Target, a YbgC/FadM family acyl-CoA thioesterase from an Omnitrophica bacterium (possibly one domain of it): MSTFTHKRRVYYHDTDCGGVVYYANYLKFFEEARTEHLRSKGIDLNKLADNSGILFAVVSAEVDYKSPARYGEEIDVLSKIIKINPASILFYNEALRDGKALVKCKTKLVSIDLKFKPVAIPQETSNLLGKL

Starting design, a 71-residue minibinder: MDFKIPYSVDEDGKTAEFQIFVNDNPFLWADFIVYLKDPDPDDYEIEVTDNNTDVSDEEQIEVLREFLRQL

Computed backbone of the complex, before any changes:
Amino acid sequence: MSTFTHKRRVYYHDTDCGGVVYYANYLKFFEEARTEHLRSKGIDLNKLADNSGILFAVVSAEVDYKSPARYGEEIDVLSKIIKINPASILFYNEALRDGKALVKCKTKLVSIDLKFKPVAIPQETSNLLGKL
Amino acid sequence: MDFKIPYSVDEDGKTAEFQIFVNDNPFLWADFIVYLKDPDPDDYEIEVTDNNTDVSDEEQIEVLREFLRQL
């Protein structure tokens, strides 16, 4: 399955008063990496919505915090597709510093229509998701 | 019955993956693998691989089996 890495520097707006990334902001870093991962596979979320009426909704996130990232550090944000189901995608995301795991996350996205109802992932999109 | 269940069949036709979303709610999923060894749905081996609903795996298996009987 496909893997993507996105480099990101930590800024003050990412941190709490202690100078470490506020725990919830890792989910934003992971969303950025997933978006670029999908783009790298030829999946443009705007076009998917406009042309097919398909969106992905996050329905579950499981996060394990191992070590903090601090202001000014550059981290790698990994995105990996670990399972493609008929109407959902399971992502694994990880924030790393110098190859050391900082935060690990599994995120499930469900394919939905504009009325927020589950729908099958279009075959063309599913094929793109499965390319190495 | 207007019950739609997303599914896919593997390349060799031996297994199929199904997902049920209770009341069309994307937050209430059950995920299944069905082993297609036998032509009779009552004999299919059905494995629940994930269940984020308020009903048991066994109950969700029966929901899926009823759908499969109607195919």

The site on the target comprised strand residues Val58, Val59, Lys83, Ile84, Ser88, Lys108, Val110 and Ile112, and two loop stretches, Asn85 to Ala87 and Phe116 to Pro118. It offered a largely hydrophobic surface with three lysines around it. All structures and effects on binding described here were computed, and none was measured. Each step made one or two swaps in the working design, the best binder up to that point.

Step 1 was Trp29Leu, and its predicted effect was to improve binding over the starting design. On the binder's third strand, tryptophan had rested against target Val59, Ser60 and Lys108, whereas leucine only grazed target Ser88, Lys108 and Val110. Elsewhere, binder Lys4 gained a hydrogen bond to the backbone of target Pro118 and binder Pro6 reached target Pro86, though binder Gln19 lay less closely against target Ala87. The benefit may have come from this resettling more than from leucine's own contacts. Leu29 entered the working design.

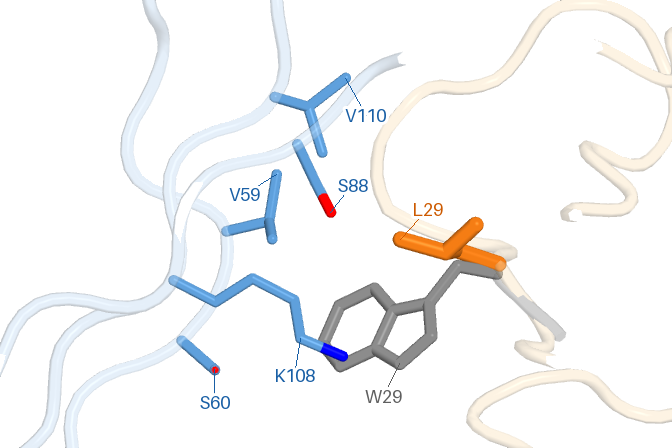
Trp29Leu near target Val59, Ser60, Ser88, Lys108 and Val110, with the old side chain gray, the new one orange and target residues blue. The close-ups each come from a single predicted structure, whose polar contacts are dashed; only those that persist from model to model count as bonds in the text.

In step 2, Asp31Gly, taken alone, was predicted to bind less tightly than the working design. The third-strand aspartate had formed a salt bridge with target Lys108, and glycine made no lasting contact. Binder Lys4 also let go of target Pro118. The missing charge pair was a likely cause, perhaps along with glycine's poor fit in strands. Asp31 stayed.

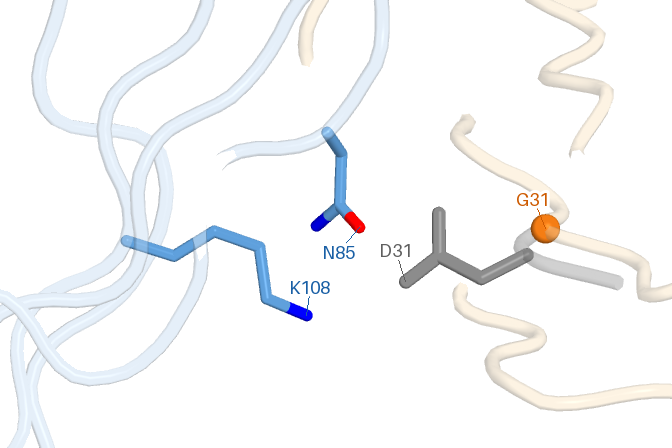
Asp31Gly with target Asn85 and Lys108.

Step 3 put Phe27Leu and Asp31Gly on the binder: predicted binding went sharply down. The bridge from position 31 was lost again. In a binder loop, Phe27 had touched target Val59 and Phe116, but leucine reached only Val59. Since the drop exceeded that for Asp31Gly alone, losing the aromatic ring probably added to the cost. Both swaps were discarded.

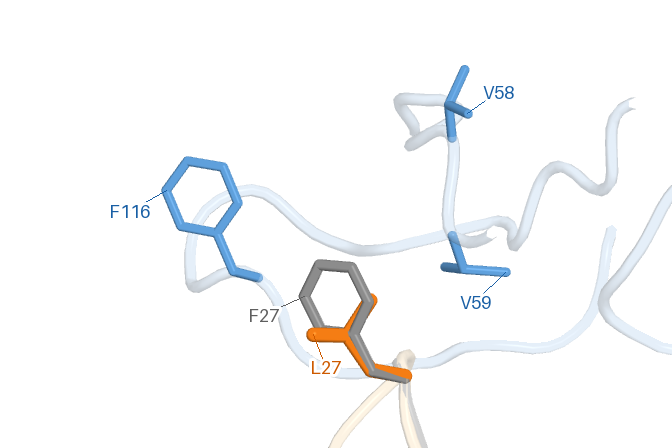
Phe27Leu with target Val58, Val59 and Phe116.

Step 4, Gln19Glu, registered as no real change in predicted binding. The second-strand glutamine had lain along target Asn85 and Pro86, hydrogen bonding to Ser88 and the Ala87 backbone. Glutamate, nearly identical in shape, kept these contacts and added a bond to the Ser88 backbone, without evident gain. The working design kept Gln19.

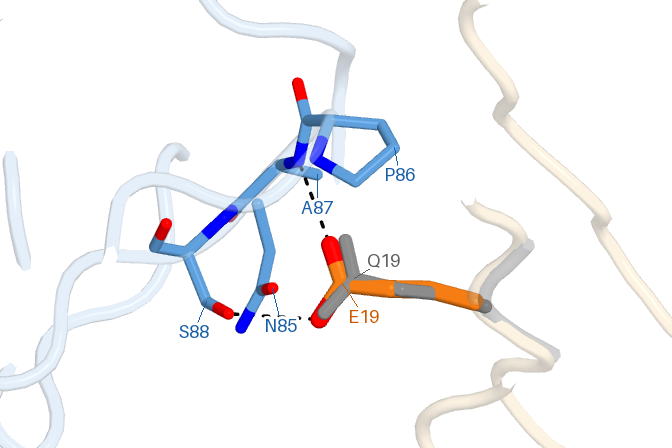
Gln19Glu with target Asn85, Pro86, Ala87 and Ser88.

With Phe27His in step 5, the binder's affinity was expected to fall steeply. Histidine still touched target Val59 and Phe116, although binder Lys4 lost its hydrogen bond and binder Pro6 moved from target Pro86 to Ala120. A smaller, more polar ring plausibly suited this hydrophobic patch less well, even with the same neighbours. Phe27 was retained.

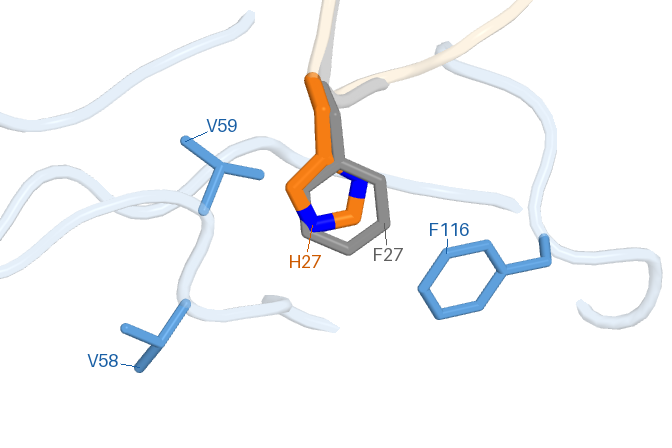
Phe27His with target Val58, Val59 and Phe116.

Step 6 combined Glu17Tyr and Asp50Asn, and the modelled effect was to reduce binding. On the second strand, tyrosine leaned against target Lys83 but gave up glutamate's salt bridge to it and the contact with target Pro86. On the fourth strand, asparagine merely brushed target Lys108, which aspartate had bridged. Removing two charge pairs probably explained the decline, but their shares could not be separated. Neither swap was kept.

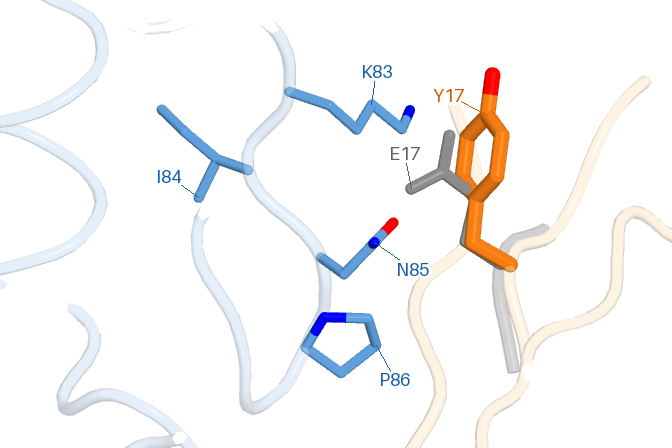
Glu17Tyr with target Lys83, Ile84, Asn85 and Pro86.

In step 7, Phe21Tyr with Asp50Glu was predicted to bind far less tightly than the working design. The second-strand ring still sat against target Ala87, Val110 and Pro118, now with a hydrogen bond to the Ala87 backbone, and Glu50 still bridged to target Lys108. These contacts did not explain the loss. Burying a hydroxyl or lengthening the acid might have been costly, but neither was tested alone. Both were dropped.

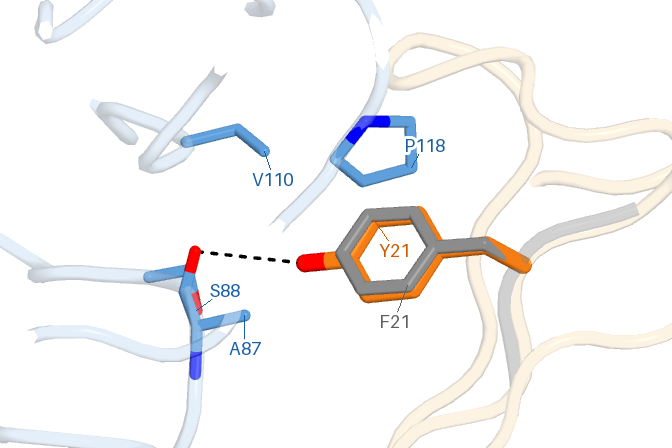
Phe21Tyr with target Ala87, Ser88, Val110 and Pro118.

Step 8 placed Glu17Asp and Gln19Glu on the binder: computed binding went up. Asp17 preserved the salt bridge with target Lys83 and the contact with Pro86, while Glu19 hydrogen bonded to target Ala87 and Ser88 as in step 4. Because Gln19Glu alone had been neutral, the gain pointed to Asp17, by itself or in partnership with Glu19. The shorter acid may have held the same bridge with less freedom to move. Both swaps joined the working design.

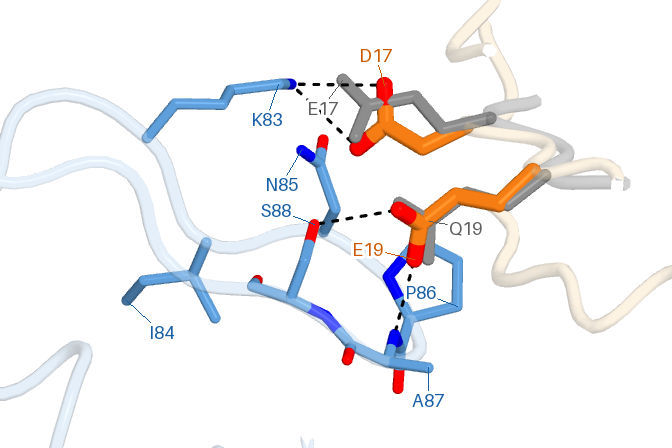
Glu17Asp and Gln19Glu with target Lys83 through Ser88.

Step 9, Glu19Val with Leu29Gly, came out as a large regression in predicted binding. Valine could not replace glutamate's hydrogen bonds and only skimmed target Pro86 and Ala87. Glycine all but lost the contact leucine had by now made with target Lys108, and may have loosened its strand. Either swap could have been responsible, and neither was adopted.

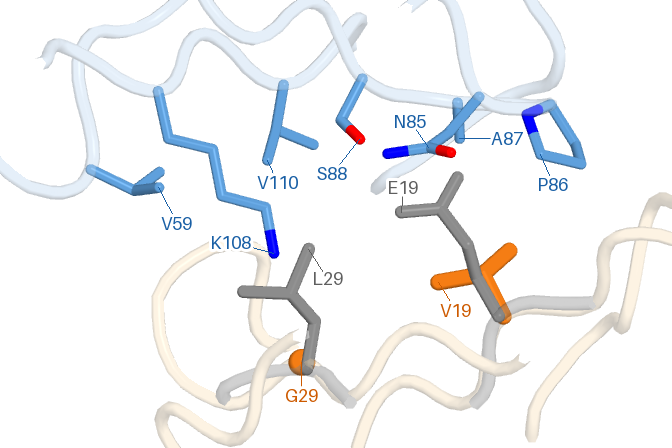
Glu19Val and Leu29Gly with target Val59, Asn85 through Ser88, Lys108 and Val110.

With Pro6Ala and Leu29Tyr in step 10, affinity was expected to hold about steady. Alanine, in a binder loop, weakened the contact with target Pro86, while tyrosine touched target Val59 as well as Lys108. That lysine exchanged its bridge with binder Asp50 for one with binder Glu19. Gains and losses may have cancelled, and the working design was unchanged.

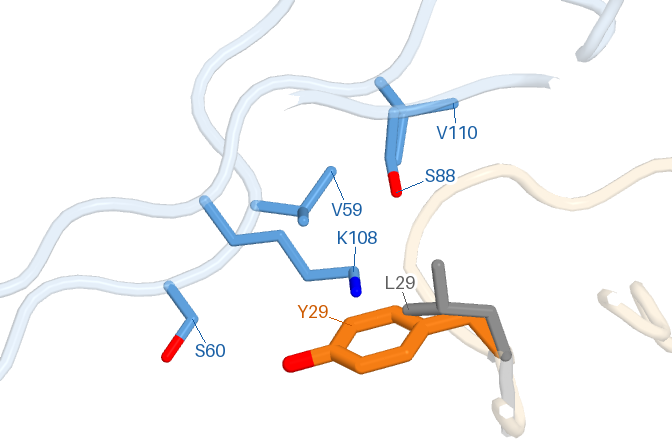
Leu29Tyr with target Val59, Ser60, Ser88, Lys108 and Val110.

Step 11 was Asp24Gly, whose predicted effect was to reduce binding greatly. The loop aspartate had rested against target Lys117, whereas glycine made only glancing contact with target Phe116, Lys117 and Pro118. No salt bridge had been evident, but the nearby opposite charge may have helped. Glycine may also have slackened the binder loop carrying Pro26 and Phe27. Asp24 stayed.

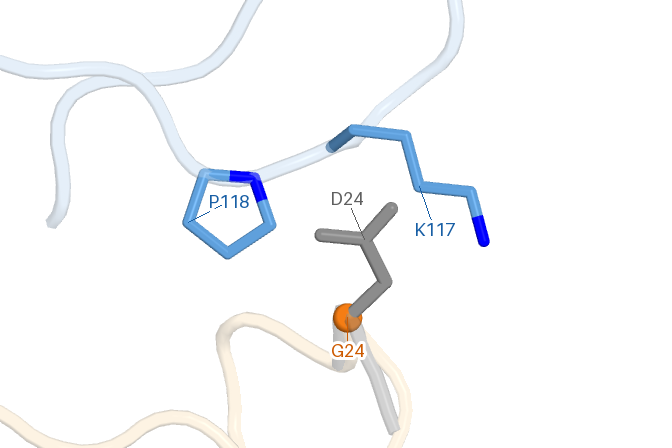
Asp24Gly with target Lys117 and Pro118.

In step 12, Asp2Glu on its own was predicted to bind about as tightly as the working design. Neither acid, in the loop at the binder's N-terminus, made persistent contact with the target, so the extra length presumably had nothing to act on. The swap was not kept.

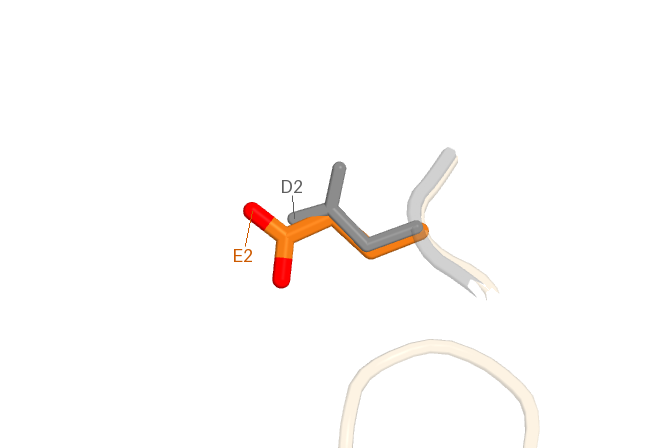
Asp2Glu, with no target residue close enough to draw.

Step 13 put Asp24Gly and Phe27Tyr on the binder: modelled binding went down. Gly24 again had little hold on target Lys117, and Tyr27 touched target Val59 but not Phe116. The decline was milder than for Asp24Gly alone, so tyrosine may have offset some of the damage, though its contacts did not show how. Both swaps were set aside.

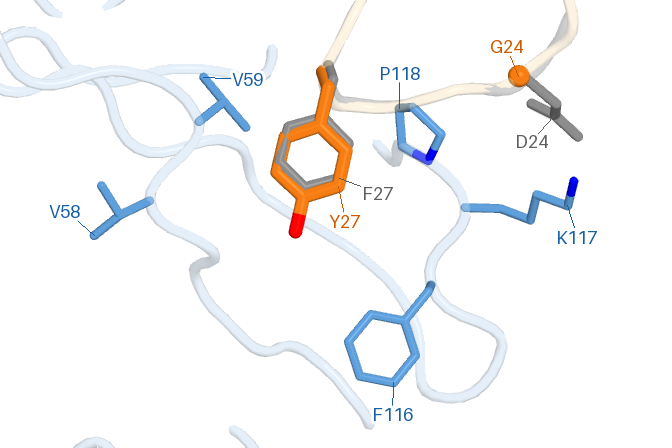
Asp24Gly and Phe27Tyr with target Val58, Val59, Phe116, Lys117 and Pro118.

Step 14, Ser8Lys with Glu62Ala, registered as essentially no change in predicted binding. On the first strand, serine had only brushed target Pro86, and lysine did no more than brush Pro86 and Ser126. Position 62, in the binder's helix, had no stable target contact either way. Both seemed too peripheral to matter, and neither swap was carried forward.

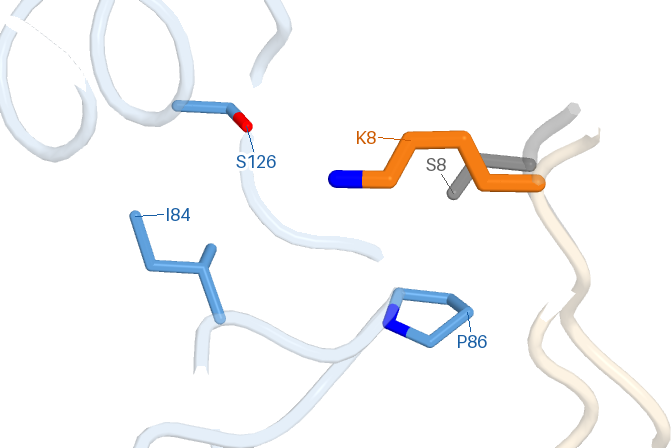
Ser8Lys with target Ile84, Pro86 and Ser126.

With Asp17Lys and Glu19Asp in step 15, affinity was expected to fall heavily. The binder could no longer be placed reliably on the target, so new contacts could not be read. Lysine would have set a positive charge opposite target Lys83, and aspartate might have been too short for the hydrogen bonds to target Ala87 and Ser88. Both explanations remained conjecture, and the pair was discarded.

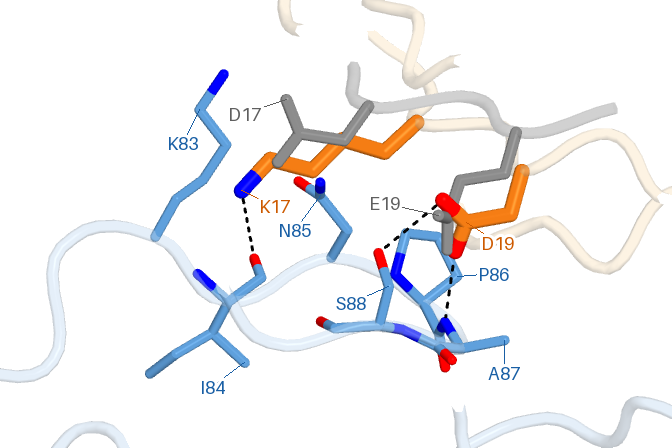
Asp17Lys and Glu19Asp with target Lys83 through Ser88.

Step 16 was Asp10Asn, which did essentially nothing to computed binding. This binder loop position stayed clear of the target before and after, which probably explained why its charge was dispensable. The working design kept Asp10.

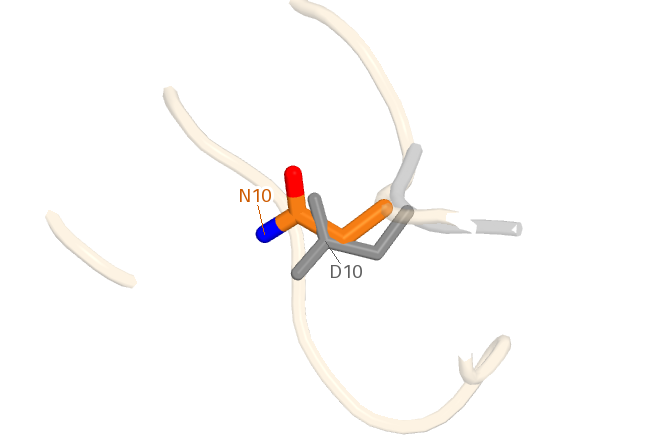
Asp10Asn, with no target residue near enough to draw.

In step 17, Lys4Thr with Leu29Trp was predicted to bind about as tightly as the working design. Threonine lost the hydrogen bond to the backbone of target Pro118, while tryptophan regained target Val59 and kept Lys108. As with Tyr29, that lysine switched from binder Asp50 to Glu19. A large ring at position 29 thus seemed tolerable in this setting, despite step 1. Neither swap was kept.

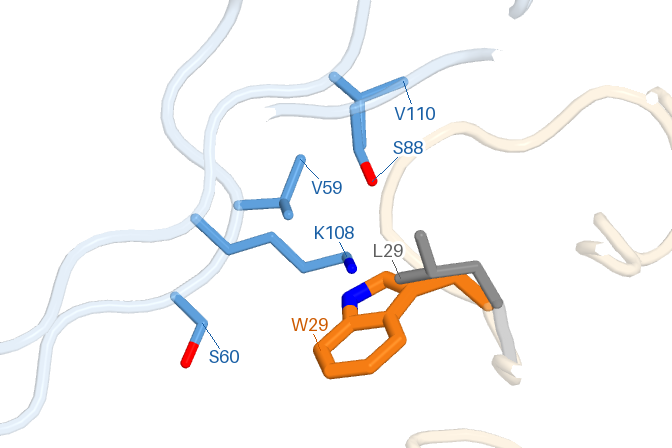
Leu29Trp with target Val59, Ser60, Ser88, Lys108 and Val110.

The best design overall was that of step 8, carrying Glu17Asp, Gln19Glu and Trp29Leu. It was predicted to bind far better than the start, with a confidently modelled interface.

Final design: MDFKIPYSVDEDGKTADFEIFVNDNPFLLADFIVYLKDPDPDDYEIEVTDNNTDVSDEEQIEVLREFLRQL

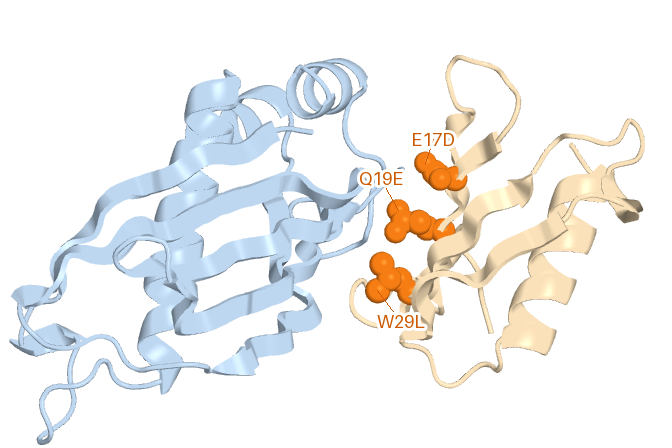
The whole final complex, with the target pale blue, the binder pale orange and side chains that differ from the start as orange spheres.

Taken together, the predictions favored a hydrophobic centre bordered by acids. Binder Phe21, Pro26 (never varied) and Phe27 covered target Val59, Ala87, Val110, Ile112, Phe116 and Pro118. Around them, the favored arrangement had a short acid at 17 facing target Lys83, aspartates at 31 and 50 facing Lys108, and Asp24 beside Lys117. Position 19 suited glutamate or glutamine, able to hydrogen bond to target Ala87 and Ser88. Leucine served at 29, with aromatic rings tolerated in paired swaps, while changes at 2, 8, 10 and 62 made little difference.

The predictions argued against glycine at 24 or 31 and histidine or leucine at 27. On the weaker evidence of pairs, they also disfavored neutralizing 17 and 50, Lys17 with Asp19, Val19 with Gly29, and Tyr21 with Glu50, even though that last pair preserved its contacts.